The target is a DUF1127 domain-containing protein from an unclassified Pseudomonas, or possibly one domain of it.

Target sequence: MTSDDSYRLVHMLWRIRFAKSWDALNLYSRDYLDAVRSLRALGRVTDDQADVLDDLGESCFWHSPIRSGDYADWGPIPF

Starting antibody Fv, numbered sequentially along each chain: VH: EVKLQESGPSLVKPSQTLSLTCSVTGDFITFLKISWIRQFPGNRLEYMGFVRTSGVTHYNPSLKSRISITRDTSKNQYYLDLNSVTTEDTAVYYCANLKTGYWGQGTTVTVSS VL: DIELTQSPATLSVTPGNSVSISCRASQSLVDSNGRNALFWYQQKSHESPRLLIKYASTLVSGIPSRFSGSGSGTDFTLSINSVETEDLAVYFCQQGLTKTVTFGGGTKLEIK

In silico complex, binder last:
């Protein structure tokens, strides 16, 4: 995984974390999952790395303003 | 709320493939990690494997040559295939999201001639 | 695989008394965030397991406060204060530290 890939993924995670509507949250989450899937298909992300990236996306999803307070045990608050 | 429901045949003959479906409904199902767990007669629970919405999988090494877990994200369905079954595979089969603690109701599968 | 040993296998109790159920792990369950990846379930007859306690001691929303969890590392306890008749069930511990999730053998709680 390149530094450009990492930068792009971090930006996409930020958009999930701070999404302020259900439509935005769902769109940003699907875009992130598609990006991880594409990098995995290109061999730039391993299956183990993809599992970690999926956990990070899920953590951002559950800590977004829409979801805040529903799942307090999703680990440290990202960003 | 997320709901999980298992479906499939209740009787499978030895040497055949056991095929089950987990149907998932509800809000907030964009990020899922669906695990298959079975419970033998006598209550012992065994983790079988998981699949994520992304398609990433993990299998219990004890089953690795016989198991396949897949999904269809357009249908929100998650599939378990267990090949070459024997009577020792008779169990109640559950799909679950272990992070949230939501389990399906389970489906009883008997492997018998 | 991480082995979980529950004791006792069966426990009989008069309603109103308190009980404790033990779960011992073959290795430490402390994760990289410092949490104990140990979970407790209740399973009543003909039902799926119901999550009671997450991360050793955090009570799940909607679970009665008479249930509590304690312990760390390898030794964990589920406590039920003032047992009620509806608590008749099998109780399981489960570790979530490794990808190959494992369960304890279960403890059957019987009401005298």
């Amino acid at each position: 995984m390149t530094s450009d890939d990492s930068y792009r993924l971090v930006h996409m995670l930020w958009r999930i974390r701070f999404a302020k509507s259900w439509d935005a949250l769902n769109l940003y989450s699907r875009d992130y999952l598609d990006a991880v899937r594409s990098l995995r298909a290109l061999g730039r992300v391993t299956d183990d790395q993809a599992d970690v990236l999926d956990d990070l996306g899920e953590s951002c999803f559950w800590h977004s303003p829409i979801r805040s307070g529903d799942y307090a045990d999703w680990g440290p608050i990202p960003f | 709320e997320v709901k999980l429901q298992e479906s499939g045949p209740s009787l499978v003959k030895p040497s055949q493939t056991l095929s089950l479906t987990c149907s998932v409904t509800g809000d907030f199902i964009t990020f899922l990690k669906i695990s298959w767990i079975r419970q033998f007669p006598g209550n012992r629970l065994e983790y079988m494997g998981f699949v994520r919405t992304s398609g990433v999988t993990h299998y219990n090494p004890s089953l690795k040559s016989r198991i396949s877990i897949t999904r269809d994200t357009s249908k929100n369905q998650y599939y378990l295939d267990l090949n070459s079954v024997t009577t020792e595979d008779t169990a109640v089969y559950y799909c679950a999201n272990l992070k949230t603690g939501y389990w399906g109701q389970g489906t009883t599968v008997t492997v018998s001639s | 695989d991480i082995e979980l040993t529950q004791s006792p296998a069966t426990l009989s109790v008069t309603p109103g008394n308190s009980v404790s159920i033990s779960c011992r792990a073959s290795q430490s369950l402390v994760d990289s965030n410092g949490r104990n990846a140990l979970f407790w379930y209740q399973q009543k007859s003909h039902e799926s397991p119901r999550l009671l306690i997450k991360y050793a001691s955090t009570l799940v929303s909607g679970i009665p406060s008479r249930f509590s969890g304690s312990g760390s590392g390898t030794d964990f306890t589920l406590s039920i204060n003032s047992v009620e008749t509806e608590d008749l069930a099998v109780y399981f511990c489960q570790q979530g530290l490794t990808k190959t999730v494992t369960f304890g053998g279960g403890t059957k709680l019987e009401i005298k």

Every structure and binding outcome here comes from prediction, and nothing has been measured.

## Step 1: heavy F28H, heavy F31W, light G96K

In our computational screen, heavy F28H, heavy F31W and light G96K together are predicted to strengthen binding, and this variant becomes the working design.

In CDR-H1, heavy F31 lies against target S29, Y32, L33, G57, E58 and F61. Tryptophan keeps all of these and also reaches target I16 and D54, suggesting that its larger ring fills this helical surface more completely. Nearby, heavy F28 rests on target W22, F61, W62 and R67, whereas histidine only grazes F61 and R67. Light position 96, in CDR-L3, makes no lasting contact as either glycine or lysine. The tryptophan is the most visible explanation, but the substitutions arrive together and none can be credited alone.

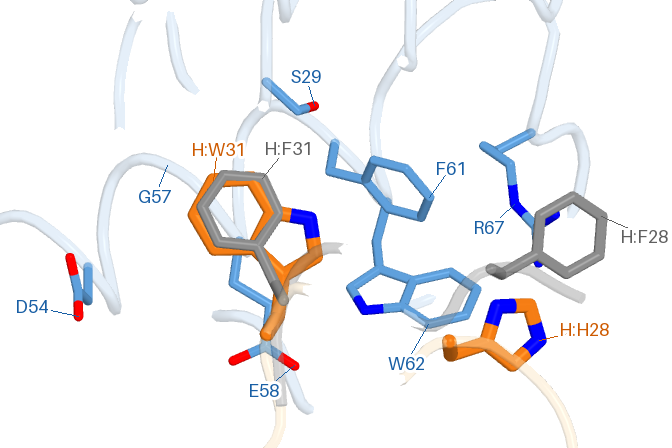
Heavy F31W and F28H near target S29, D54, G57, E58, F61, W62 and R67, with old side chains in gray, new ones in orange and target residues in blue. Here and below, any dashes link polar atoms that lie close in one sampled model; the text counts only contacts that most of the models share.

## Step 2: heavy W31V

The predicted binding call for heavy W31V is a large loss, so the working design keeps its tryptophan.

Valine still touches target S29, L33, E58 and F61 but gives up I16, Y32, D54 and G57, and the binder shifts on the target. Heavy R52 trades its salt bridge with target D54 for one with E58, and heavy L32 meets target W62. Heavy K33 loses its salt bridge with target D51, and light N33 leaves target P76. Hydrophobic character alone seems insufficient at heavy 31: a broad ring probably both covers the surface and keeps the neighboring charges aligned.

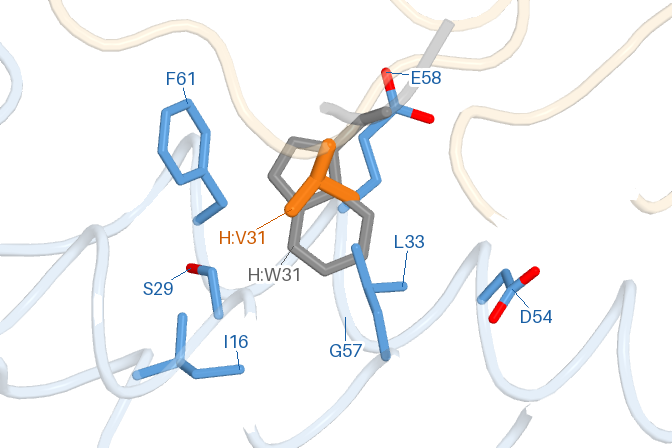
Heavy W31V with target I16, S29, L33, D54, G57, E58 and F61.

## Step 3: light Y55L

The light Y55L variant's predicted binding roughly parallels that of the working design, and the substitution is not adopted.

Neither tyrosine nor leucine at this CDR-L2 position makes a steady contact with the target, which is consistent with the ring being dispensable.

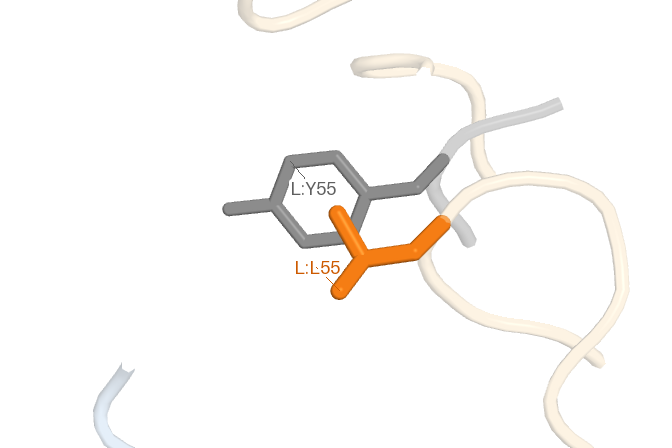
Light Y55L, with no target residue close enough to be drawn.

## Step 4: heavy K33Y

Under heavy K33Y, predicted affinity for the target goes down sharply, and the lysine stays.

Heavy K33, in CDR-H1, forms a salt bridge with target D51, part of an acidic helical face that includes D48, D54, D55 and E58. Tyrosine carries no charge and finds no stable contact in its place. Light N33 also comes away from target P76. The likely cost is the loss of a positive charge facing this cluster of carboxylates.

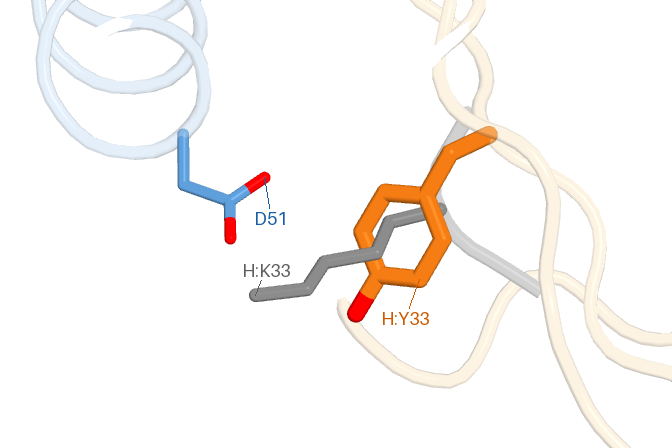
Heavy K33Y with target D51.

## Step 5: light N33K

After light N33K, the modelled interface is plausibly about as stable as before, so the working design is unchanged.

Light N33, in CDR-L1, sits against target P76. Lysine only brushes the proline and finds no acidic partner. Elsewhere, heavy H28 settles against target R67 and hydrogen bonds to it, with no clear net benefit. An added positive charge seems to offer little where it has nothing to pair with.

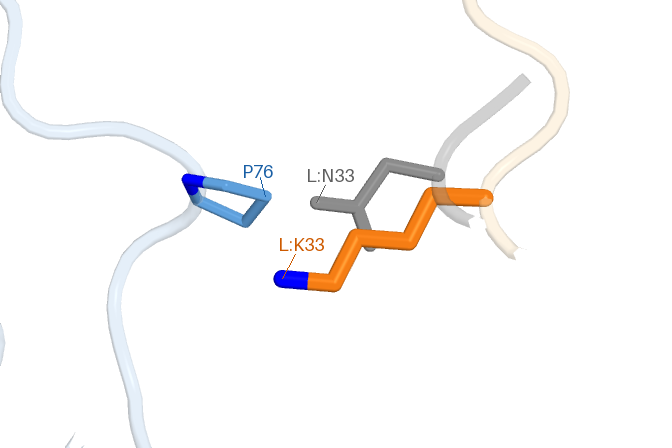
Light N33K with target P76.

## Step 6: heavy K33Y, S54G and K99R

The combination of heavy K33Y, S54G and K99R is predicted to weaken binding greatly, and it is set aside.

In the working design, heavy K33 pairs with target D51, and heavy S54 in CDR-H2 hydrogen bonds to target D54. Heavy K99 in CDR-H3 forms salt bridges with target D55 and E58 while lying against W74. The variant cannot be placed reliably on the target, so its contacts cannot be read. K33Y is already very costly alone and could account for the result, leaving the effects of the glycine and arginine unknown.

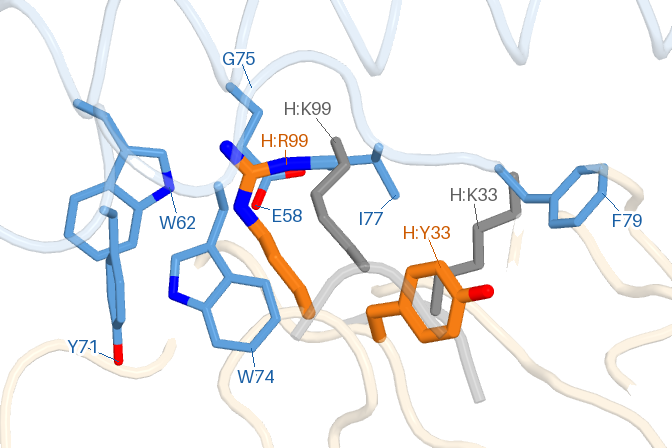
Heavy K99R and K33Y with target E58, W62, Y71, W74, G75, I77 and F79.

## Step 7: light K54H

For light K54H, the computed binding call is essentially no change, and the working design retains lysine.

This framework residue lies against target D73, in a loop, and forms a salt bridge with it. Histidine stays against D73 and makes a hydrogen bond instead. A polar partner appears sufficient for this aspartate, without the need for a full positive charge.

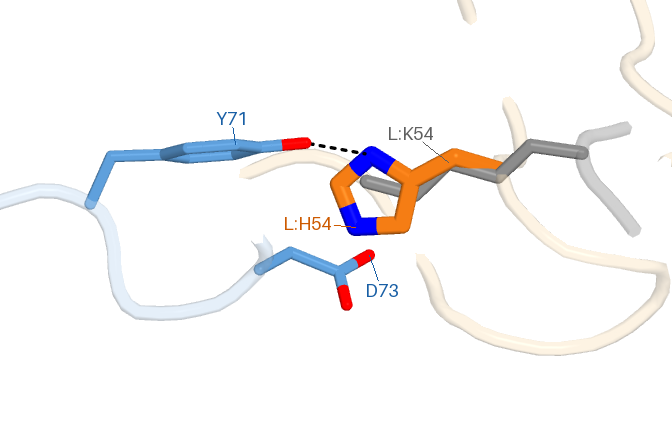
Light K54H with target Y71 and D73.

## Step 8: heavy S54Q

The heavy S54Q variant is expected to bind about as well as the working design, and it is not carried forward.

Glutamine preserves the serine's hydrogen bond to target D54. Its longer side chain also rests on target L33 and hydrogen bonds to the L33 backbone and to R37, while heavy V56 picks up target D47. The extra contacts bring no clear gain, perhaps because burying and ordering a flexible polar side chain costs about as much as they return.

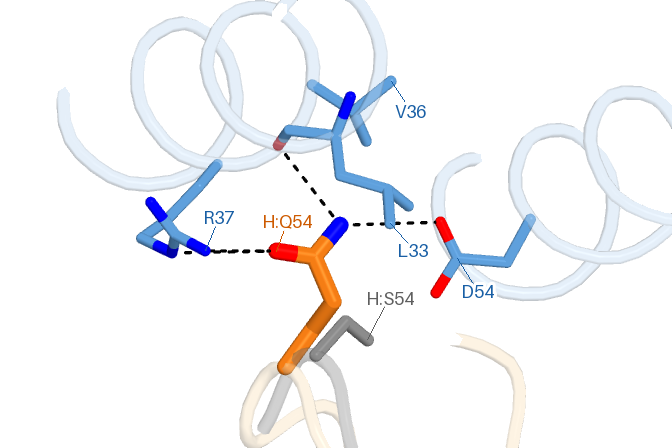
Heavy S54Q with target L33, V36, R37 and D54.

## Step 9: heavy F50D, heavy S54N, light K99Y

With heavy F50D, heavy S54N and light K99Y, modelled affinity falls steeply, and none of them is kept.

Heavy F50, in CDR-H2, rests on target D51. Aspartate loses that contact and brings a negative charge toward the acidic face. Light K99, in CDR-L3, forms salt bridges with target D48 and D51, whereas tyrosine merely lies against D48. Asparagine at heavy 54 exchanges the bond to target D54 for contacts with L33 and R37.

Heavy R52 also loses its salt bridge and backbone hydrogen bond to target D51. It gains a salt bridge with E58, and heavy W31 gains a hydrogen bond to target S29, but these do not compensate. The loss of partners around D51 is a plausible cause, although the individual substitutions cannot be separated.

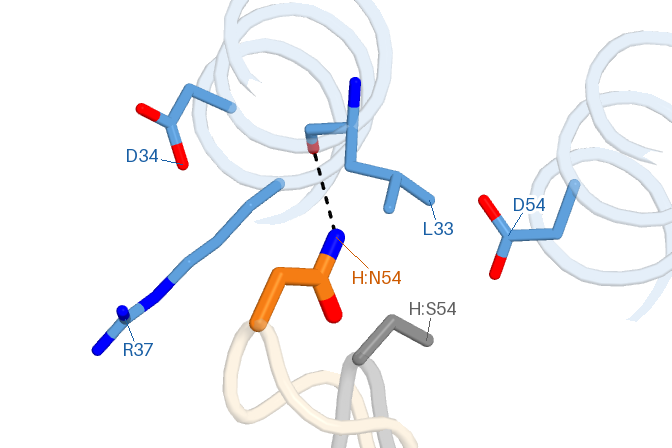
Heavy S54N with target L33, D34, R37 and D54.

## Step 10: heavy S54R, heavy G55S, light N33L

After heavy S54R, heavy G55S and light N33L, the predicted interface is plausibly far less stable, and the working design stands.

No dependable bound arrangement emerges. Before the substitutions, heavy S54 bonds to target D54, heavy G55 grazes target R40, and light N33 touches target P76. An arginine at heavy 54 might be repelled by target R37 and R40, and replacing the glycine might strain the CDR-H2 turn. Both ideas are conjecture, and the leucine may contribute too.

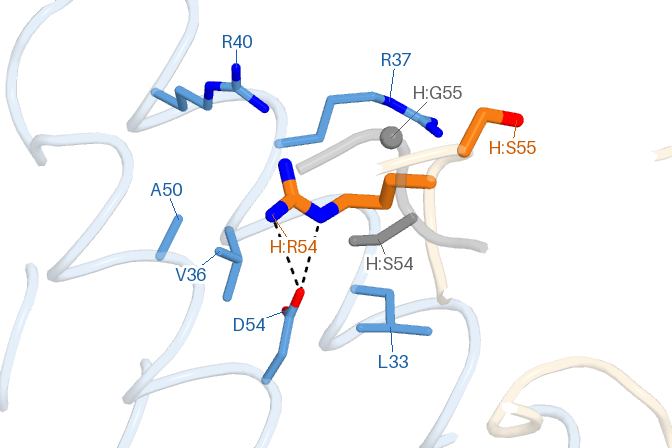
Heavy S54R and G55S with target L33, V36, R37, R40, A50 and D54.

## Step 11: heavy K33V, R52K and S54G

In the screen, heavy K33V, R52K and S54G together are predicted to weaken binding substantially, so they are dropped.

Valine at heavy 33 loses the salt bridge with target D51 and makes no steady replacement. Heavy R52, in CDR-H2, spans target D51, D54 and D55 with its broad guanidinium group. Lysine keeps the D51 and D55 interactions and still touches D54, but no longer forms a salt bridge with it. Glycine at heavy 54 gives up the hydrogen bond to that same aspartate.

Elsewhere, heavy V56 leaves target R40, light N33 leaves target P76, and heavy R71 comes close to the like-charged target R37. Heavy W31 gains a hydrogen bond to target S29. Weaker pairing with the acidic face fits the result, with the share of each substitution unresolved.

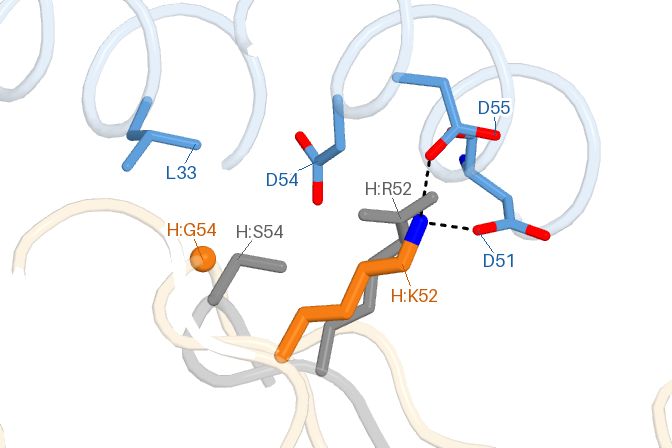
Heavy R52K and S54G with target L33, D51, D54 and D55.

## Step 12: heavy R52N, heavy K99N, light N33W

The computed binding call for heavy R52N, heavy K99N and light N33W is a large loss, and the variant is not retained.

Asparagine at heavy 52 replaces the salt bridges to target D51, D54 and D55 with a hydrogen bond to D51. At heavy 99, asparagine still touches target W74 and hydrogen bonds to E58, but the salt bridges to D55 and E58 are gone. Light W33 lies against target L56 as well as P76. Heavy K33 gains a salt bridge with target D55, heavy T53 meets target L33, and heavy W31 bonds to target S29. Taken together, neutral hydrogen bonds and extra packing appear unable to replace the missing charges.

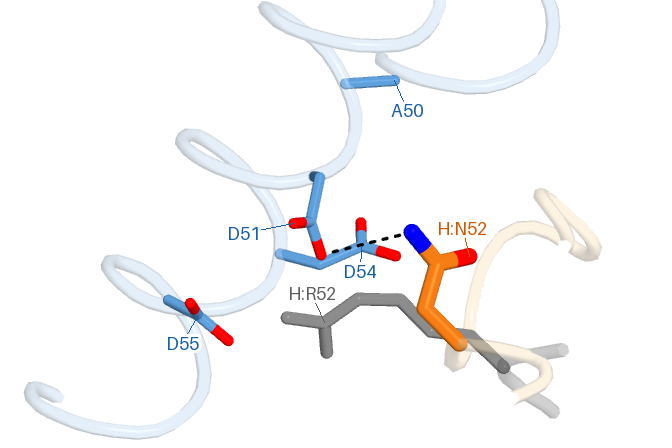
Heavy R52N with target A50, D51, D54 and D55.

## Step 13: heavy F50Q

The heavy F50Q variant's modelled binding is on a par with the working design, which keeps its phenylalanine.

Glutamine loses the ring's contact with target D51, and the neighbors rearrange. Heavy K33 moves its salt bridge from target D51 to D54, heavy R52 releases the D51 backbone, and heavy S54 loses its bond to target D54. Heavy T30 and W31 gain contacts with target S29.

The ring therefore seems dispensable, suggesting that the loss in step 9 comes from the added negative charge or the accompanying substitutions. Heavy K33 also appears able to change partners, provided it still reaches an aspartate.

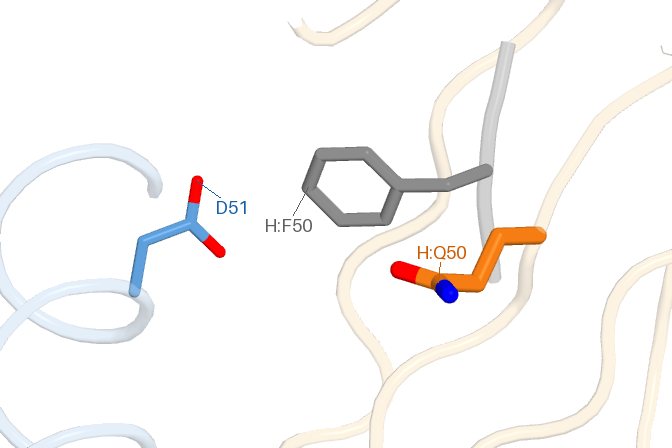
Heavy F50Q with target D51.

## Step 14: heavy K33H

Under heavy K33H, expected affinity drops markedly, and lysine remains in the working design.

Histidine loses the salt bridge with target D51 and makes no lasting contact. New interactions of heavy W31 with target S29 and heavy R52 with target E58 do not make up for it. Histidine is shorter than lysine and mostly uncharged at neutral pH, so this result, like that of K33Y, points to a need for reach and positive charge.

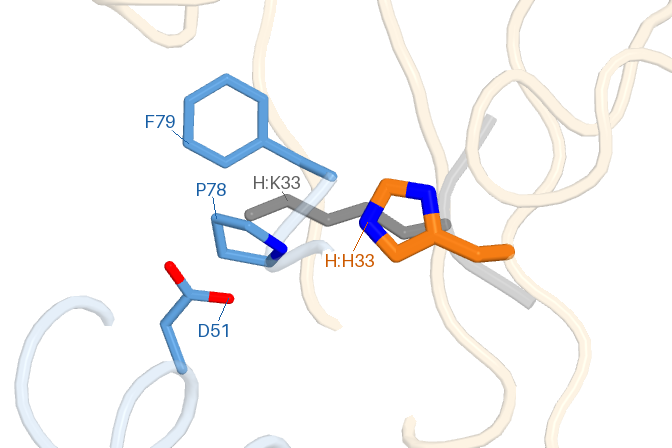
Heavy K33H with target D51, P78 and F79.

## Step 15: heavy H58N

After heavy H58N, the computed interface is plausibly more stable, and this variant becomes the working design.

Neither histidine nor asparagine at this CDR-H2 position touches the target steadily, and the only notable change is that light N33 leaves target P76. The contacts do not explain the gain.

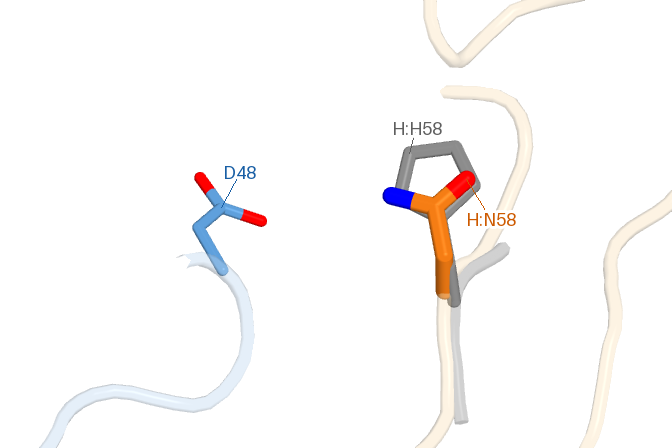
Heavy H58N with target D48.

## The resulting design

The best design overall carries heavy F28H, F31W and H58N with light G96K. It is predicted to bind far better than the starting antibody, and its interface is modelled with confidence.

Final sequence: VH: EVKLQESGPSLVKPSQTLSLTCSVTGDHITWLKISWIRQFPGNRLEYMGFVRTSGVTNYNPSLKSRISITRDTSKNQYYLDLNSVTTEDTAVYYCANLKTGYWGQGTTVTVSS VL: DIELTQSPATLSVTPGNSVSISCRASQSLVDSNGRNALFWYQQKSHESPRLLIKYASTLVSGIPSRFSGSGSGTDFTLSINSVETEDLAVYFCQQKLTKTVTFGGGTKLEIK

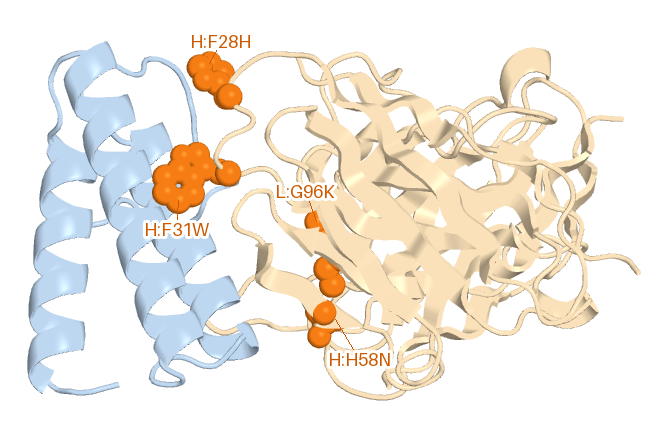
The whole final complex, with the target in pale blue, the binder in pale orange and side chains that differ from the start as orange spheres.

## What this target wants

The predictions favor a large aromatic side chain at heavy 31, where tryptophan covers target I16, S29, Y32, L33, D54, G57, E58 and F61. Beside it, heavy H28 rests on target W22, F61 and W62 in the final model, though its own contribution is untested.

They also favor long, positively charged side chains along the acidic helical face. Heavy K33 pairs with target D51, heavy R52 with D51, D54 and D55, heavy K99 with D55 and E58, and light K99 with D51 while touching D48. The evidence is firmest for heavy K33, since the others change only in combinations.

There is more freedom around this core. Serine or glutamine suits heavy 54, phenylalanine or glutamine suits heavy 50, and lysine or histidine at light 54 serves target D73. Light 33 and 55 each tolerate the single substitution tried alone. Asparagine is favored over histidine at heavy 58, for reasons that remain unclear.

The predictions argue against shrinking heavy 31 to valine or removing positive charges that face the acidic helix. With less certainty, they discourage an acid at heavy 50 and an arginine at heavy 54, near target R37 and R40. Extra contacts elsewhere should not be expected to make up for lost charge pairing.